# Side-chain replacements in a minibinder for an ArsR/SmtB regulator

The target is a metalloregulator ArsR/SmtB family transcription factor from *Bifidobacterium mongoliense*.

Target sequence: MLSAMGDPVRQRILEMLSRGRRSAGTIARTLDMKPPAVSHHLRKLREAGLIVGIRNGNEILYRLNVTVIEEVSIYLGELARSLQRTEGKRRQ

Starting binder sequence: DLEEILAEFRRQYAAFRRSIRRDRRRKKGGKKRISPKTLRQFRRLVSLFDKFQDVMRKRGERSEDSESVRIFLILFIDFARVIAEFLALAD

Structure prediction before any mutation:
Amino acid sequence: MLSAMGDPVRQRILEMLSRGRRSAGTIARTLDMKPPAVSHHLRKLREAGLIVGIRNGNEILYRLNVTVIEEVSIYLGELARSLQRTEGKRRQ
Amino acid sequence: DLEEILAEFRRQYAAFRRSIRRDRRRKKGGKKRISPKTLRQFRRLVSLFDKFQDVMRKRGERSEDSESVRIFLILFIDFARVIAEFLALAD
């Protein structure tokens, strides 16, 4: 999960989708990337459950999976609290 | 108020990004350092994210209010970046 979100390109894709649904073509054009490279990243995000593809005529629109993201956000909060405690000890 | 939390989070996030870029340059010099400033900024971001989650719970958890969901998704993406960048520097 965190490794899927840690990739800079995948983070940019997730940021785009936070503002609304996008096709793979729009994502590729916006990021100045070739379609196969974008498809690779979208597959990784979909396999992690972070995005959902919705058929819209001849294309697929991608959106964030809010339910999964809510579950992951709880985990990330716990991880972050642990990290700040660990690093805080080293500084004291 | 969710919008106030988001605005403050984004201000702290911008400051964090500047600080972590500076820390990253120092790490290339052979030192493994997270500056006290970067750690304080990280702690503030974690606190704001916790506050946001508490507000969402009190409002009835999974409200279908599209604005609240939009704010949540923005915060989530930015928070995930914060954690990823902090982990990369700490290691």

All structures and binding effects described here are computed and would need confirmation by experiment.

## A80Y

Ala80, in the binder's third helix, only grazes target Met5, Gln11 and Leu76. The first mutant replaces it with tyrosine, and the predicted outcome is an improvement in binding.

Tyr80 packs against target Leu2, Met5, Gly6 and Leu76 and hydrogen-bonds to the backbone of Leu2 and Gly6. The ring probably fills space that a methyl group leaves empty, while its hydroxyl finds polar partners. This mutant becomes the baseline, the design against which the next is compared.

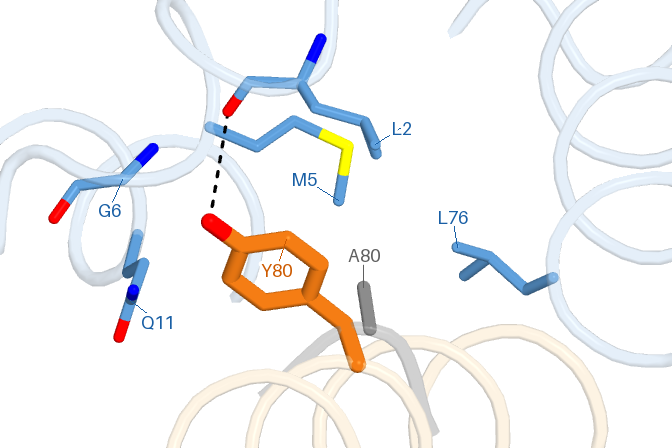
The A80Y replacement beside target Leu2, Met5, Gly6, Gln11 and Leu76, with the old side chain gray, the new one orange and target residues blue. In every panel, a dashed line is a polar contact in that particular model; the discussion ignores those that don't recur across predictions.

## F79V

Phe79, next along the binder's third helix, rests on target Leu76, Gly77 and Ala80. Replacing it with valine sharply lowers predicted binding.

Val79 hardly reaches target Leu76, and new contacts from binder Glu64 to target Arg21 and Arg63 do not compensate. Glycine and alanine leave a low patch on a helix surface, which probably takes a large side chain to cover. The baseline keeps Phe79.

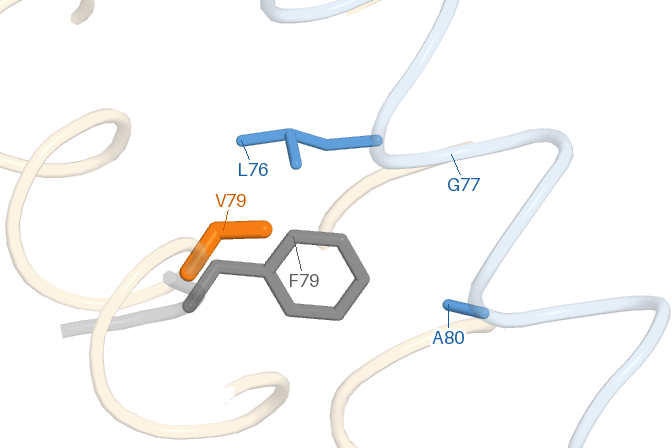
The F79V replacement with target Leu76, Gly77 and Ala80.

## R62L and I83S

Binder Arg62 lies in a loop and has no lasting target contact in this baseline, while Ile83, in the third helix, packs against target Leu76 and Ala80. The mutant bearing R62L and I83S is predicted to engage the target far less tightly than the baseline does.

It cannot be placed reliably on the target, so its contacts are unknown. Putting a small polar serine on a nonpolar patch is a plausible cause, but the two replacements are not tested separately. Neither is kept.

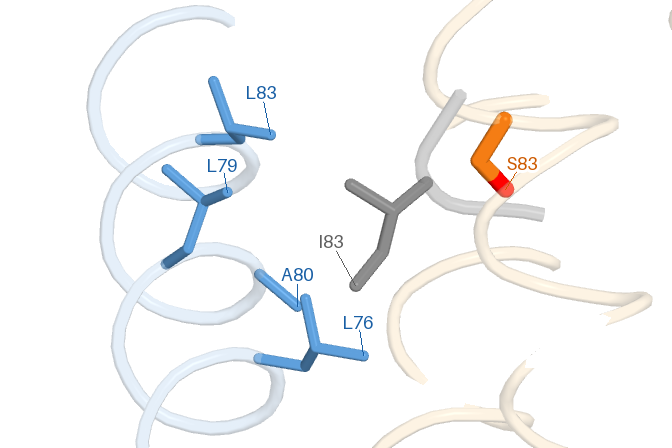
The I83S replacement, with the mutant superimposed on the baseline's pose, near target Leu76, Leu79, Ala80 and Leu83.

## F76Y

Phe76, in the binder's third helix, sits among target Met5, Ile69, Val72, Ser73 and Leu76. With tyrosine here, the binder is expected to bind much worse.

The ring keeps the same neighbors, but the surrounding packing shifts. Binder Phe79 leaves target Gly77, binder Ile77 trades target Leu14 for Gln11, and binder Tyr80 loses its hydrogen bond to target Gly6. A likely explanation is that this mostly nonpolar site offers the added hydroxyl no partner, unlike the site around binder position 80. Phe76 stays.

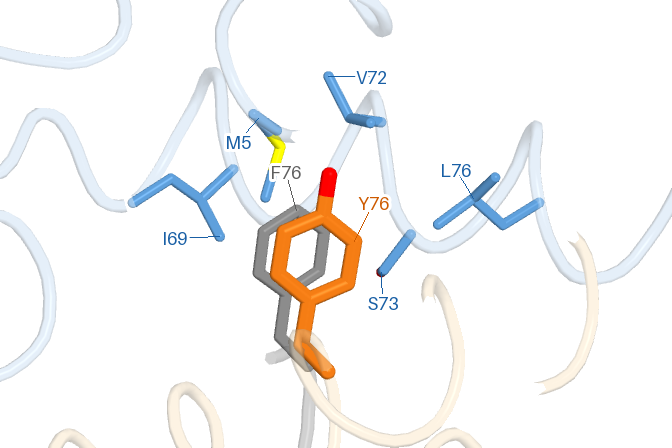
The F76Y replacement among target Met5, Ile69, Val72, Ser73 and Leu76.

## F86M

Near the end of the binder's third helix, Phe86 packs against target Leu83 and Glu87. It is changed to methionine, and the computed result is a decline in binding.

Met86 only brushes those residues. Binder Ile34 also loses its backbone hydrogen bond to target Arg91, although contacts form elsewhere, including a salt bridge from binder Glu64 to target Arg63. A flexible chain probably covers this surface less well than a flat ring. The baseline is unchanged.

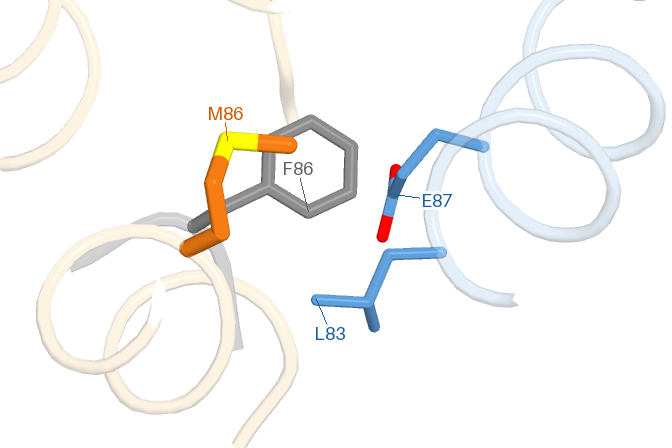
The F86M replacement with target Leu83 and Glu87.

## I34M

Ile34, in the loop before the binder's second helix, packs against target Glu87 and forms a backbone hydrogen bond with target Arg91. Here methionine greatly lowers predicted binding.

The modelling finds no dependable arrangement of the complex, so contacts cannot explain the loss. One possibility is that the loop benefits from a more compact, less flexible residue. Ile34 is retained.

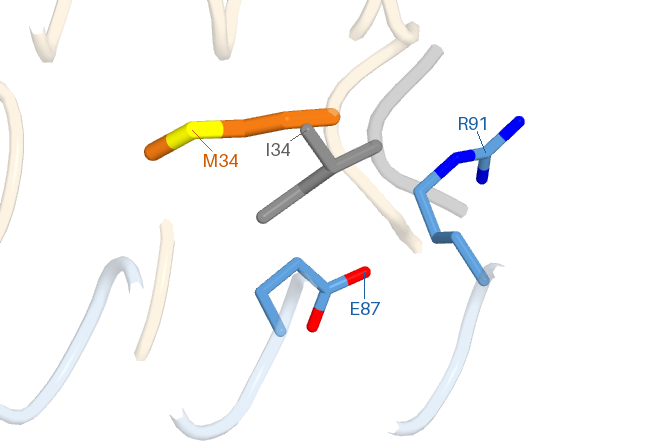
The I34M replacement, with the mutant overlaid on the baseline's pose, near target Glu87 and Arg91.

## F86Q

This mutant returns to binder Phe86, which lies against target Leu83 and Glu87. The binder bearing glutamine there is predicted to hold the target far less tightly than the baseline does.

Again, no trustworthy binding geometry emerges. Methionine gives up the ring but remains nonpolar, whereas glutamine gives up both properties and fares worse. This suggests that shape and hydrophobicity both matter, and Phe86 stays.

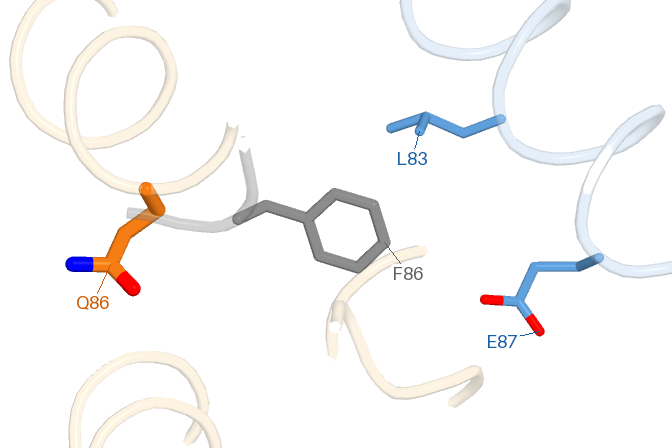
The F86Q replacement with target Leu83 and Glu87.

## L73V

Leu73, in the binder's third helix, contacts target Ser18, Leu64 and Ile69. The valine mutant is expected to bind the target better.

Val73 keeps Ser18 and Leu64 but no longer reaches Ile69. Elsewhere, binder Ile77 gains target Gln11 and binder Ile83 gains target Leu79, while the salt bridge from binder Arg81 to target Glu15 disappears. The shorter side chain may let the helix settle more comfortably, though the contacts give no clear explanation. L73V joins A80Y in the baseline.

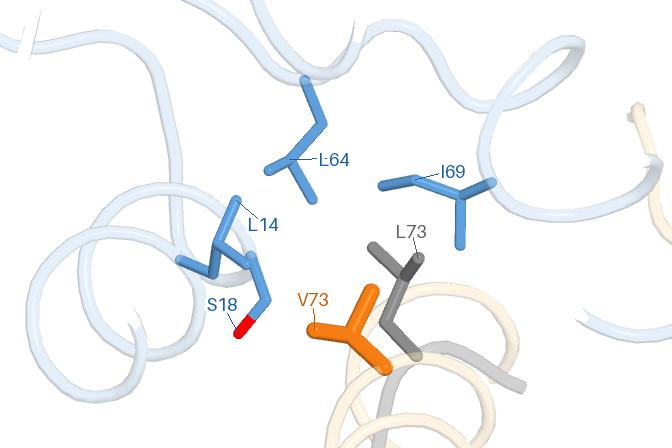
The L73V replacement near target Leu14, Ser18, Leu64 and Ile69.

## R62H

In the current baseline, the binder's loop residue Arg62 forms a salt bridge with target Glu70. It is replaced with histidine, and predicted binding is essentially unchanged.

His62 makes no persistent contact with the target. The salt bridge therefore seems to contribute little, which fits its coming and going between baselines. The replacement is not adopted.

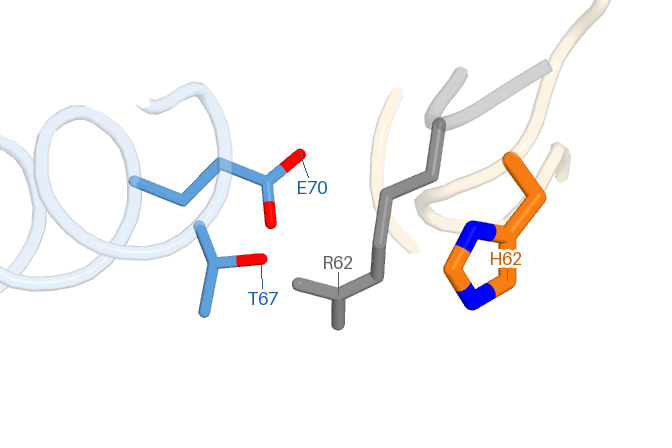
The R62H replacement near target Thr67 and Glu70.

## I77L

Ile77, in the binder's third helix, packs against target Gln11 and Glu15. Here leucine raises predicted binding.

Leu77 keeps Gln11 and exchanges Glu15 for target Leu14, while binder Val73 loses touch with target Leu64. Leucine is the same size as isoleucine but branches farther from the backbone, which may help it reach a nonpolar partner. It also tends to suit helices better. I77L enters the baseline.

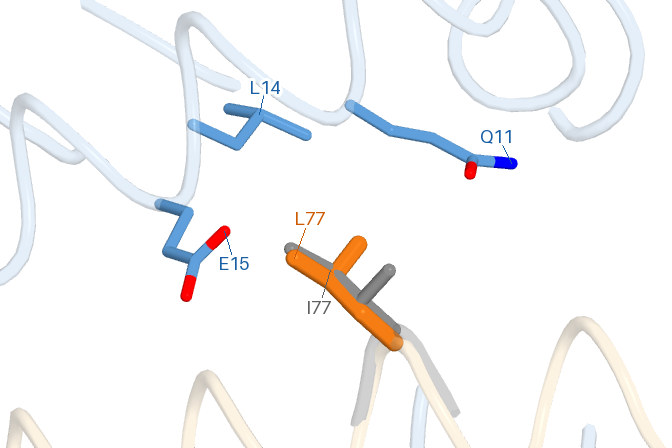
The I77L replacement with target Gln11, Leu14 and Glu15.

## F49L

Phe49, in the binder's second helix, rests against target Ser73. The mutant bearing leucine is predicted to engage the target less tightly than the baseline does.

Leu49 makes only glancing contact with target Ser73 and Gly77, and binder Ile83 loses target Leu79. As at binder position 79, a ring seems better able to reach a stretch of small target residues. Phe49 is kept.

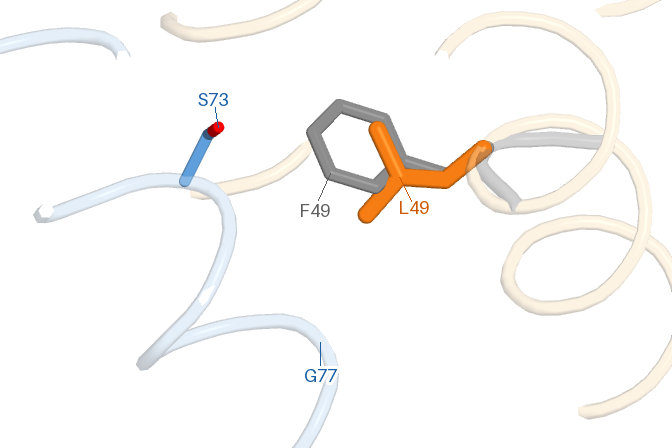
The F49L replacement with target Ser73 and Gly77.

## V46T and V69L

Val46, in the binder's second helix, packs against target Ala80, while Val69, in the third, just touches target Val66. With V46T and V69L together, the binder is expected to bind better.

Thr46 keeps the Ala80 contact and adds a hydrogen bond to target Gln84, offering a hydroxyl in nearly the same shape as valine. The longer Leu69 packs against target Leu64 and Val66. Either replacement could account for the gain, and both pass into the baseline.

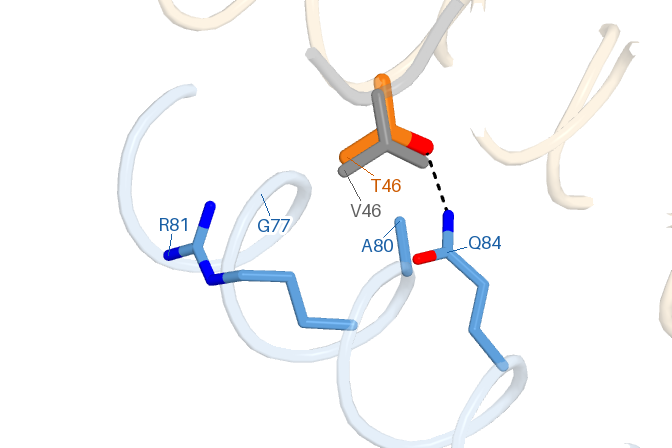
The V46T replacement near target Gly77, Ala80, Arg81 and Gln84.

## P36R and R62F

Pro36, in the binder's second helix, packs against target Arg91, and binder Arg62 once more lacks a stable target contact. They become arginine and phenylalanine, respectively, and the computed outcome is an improvement in binding.

Phe62 packs against target Val66 and Glu70, whereas Arg36 brings a positive charge close to target Arg91, which is ordinarily unfavorable. Binder Phe42 gains a backbone hydrogen bond with target Gln84, and binder Glu64 and Arg70 reach target Arg63 and Ser18. Binder Leu69 and Phe72 lose target Leu64 and Glu70, respectively. The new aromatic packing is a plausible source of the gain, but neither replacement is tested alone. Both are carried forward.

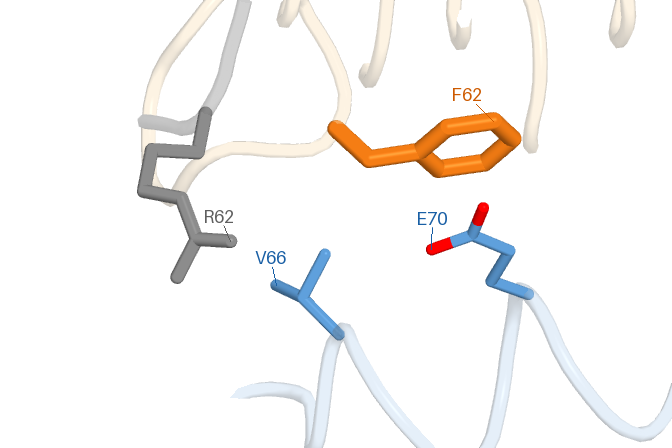
The R62F replacement with target Val66 and Glu70.

## F42Y

Phe42, in the binder's second helix, packs against target Ala80, Leu83 and Gln84, with a backbone hydrogen bond to Gln84. Here tyrosine lowers predicted binding.

Tyr42 hydrogen-bonds to the backbone of target Ala80 but loses the Leu83 packing and the bond to Gln84. Binder Leu39 and Arg70 lose contacts too, while binder Gln53, Leu69 and Phe72 gain some. Satisfying the hydroxyl may draw the ring away from its nonpolar partner. The baseline keeps Phe42.

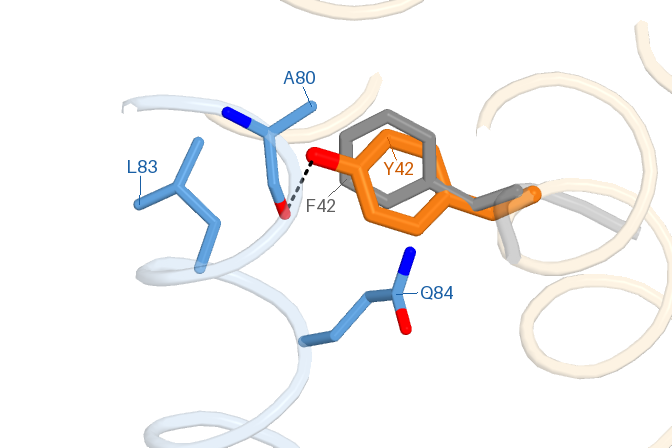
The F42Y replacement with target Ala80, Leu83 and Gln84.

## F42Y and L87I

Binder Phe42 and the third-helix residue Leu87 both pack against target Leu83. The mutant bearing F42Y and L87I is predicted to bind less tightly than the baseline does.

Ile87 preserves its contact with Leu83, and the other changes repeat those of F42Y alone. The tyrosine is thus probably responsible, with no evident rescue by isoleucine. Neither replacement is kept.

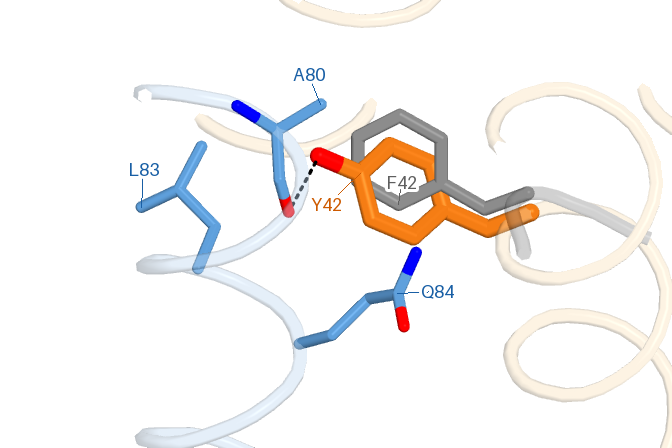
The F42Y replacement in the double mutant, with target Ala80, Leu83 and Gln84.

## I34P

The binder's loop residue Ile34 still packs against target Glu87 and makes its backbone hydrogen bond to target Arg91. The proline mutant is expected to bind about as well as the baseline.

Pro34 preserves both interactions. Binder Arg33 and Arg57 gain salt bridges with target Glu87 and Glu70, respectively, and binder Phe72 loses target Ile69. That proline is tolerated where methionine is not supports the idea that this loop prefers a conformationally restricted residue. The baseline stays as it is.

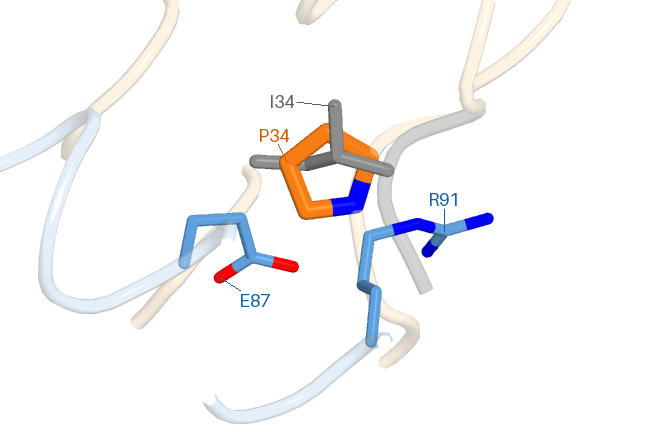
The I34P replacement with target Glu87 and Arg91.

## The final design

The best design is the baseline reached with P36R and R62F, which also carries V46T, V69L, L73V, I77L and A80Y. It is predicted to bind far better than the starting binder, and its interface is modelled with confidence.

Final binder sequence: DLEEILAEFRRQYAAFRRSIRRDRRRKKGGKKRISRKTLRQFRRLTSLFDKFQDVMRKRGEFSEDSESLRIFVILFLDFYRVIAEFLALAD

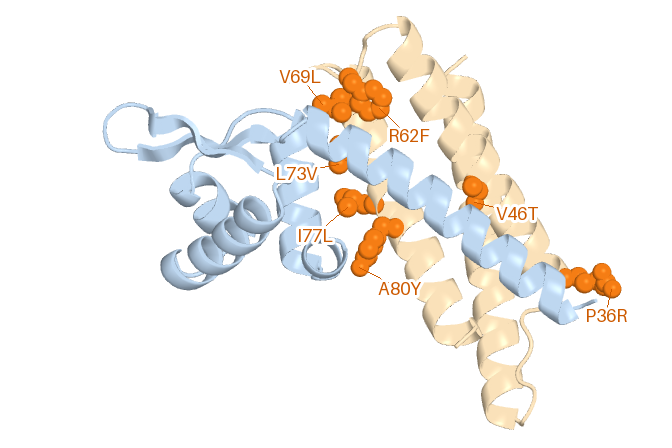
The final complex, with the target pale blue, the binder pale orange and side chains that differ from the start shown as orange spheres.

## What this target wants from a binder

The predictions favor a largely nonpolar face on the binder's third helix. Phenylalanine suits binder position 76, among target Met5, Ile69, Val72 and Leu76; position 79, over target Leu76 and Ala80; and position 86, against target Leu83 and Glu87. Tyrosine suits binder position 80, where it can both pack and hydrogen-bond near the target's N-terminus. Valine is preferred at binder position 73 and leucine at 77.

On the binder's second helix, the predictions favor phenylalanine at 42 and 49, facing target Leu83 and Ser73, respectively. In the preceding loop, position 34 accepts isoleucine or proline. Support for binder Thr46 with Leu69, Arg36 with Phe62, and a nonpolar residue at 83 comes only from paired replacements.

The predictions disfavor shrinking the binder's rings at 49, 79 or 86, adding a hydroxyl to those at 42 or 76, and placing methionine at 34. Extra salt bridges at the edge of the interface bring little computed benefit compared with well-fitted packing.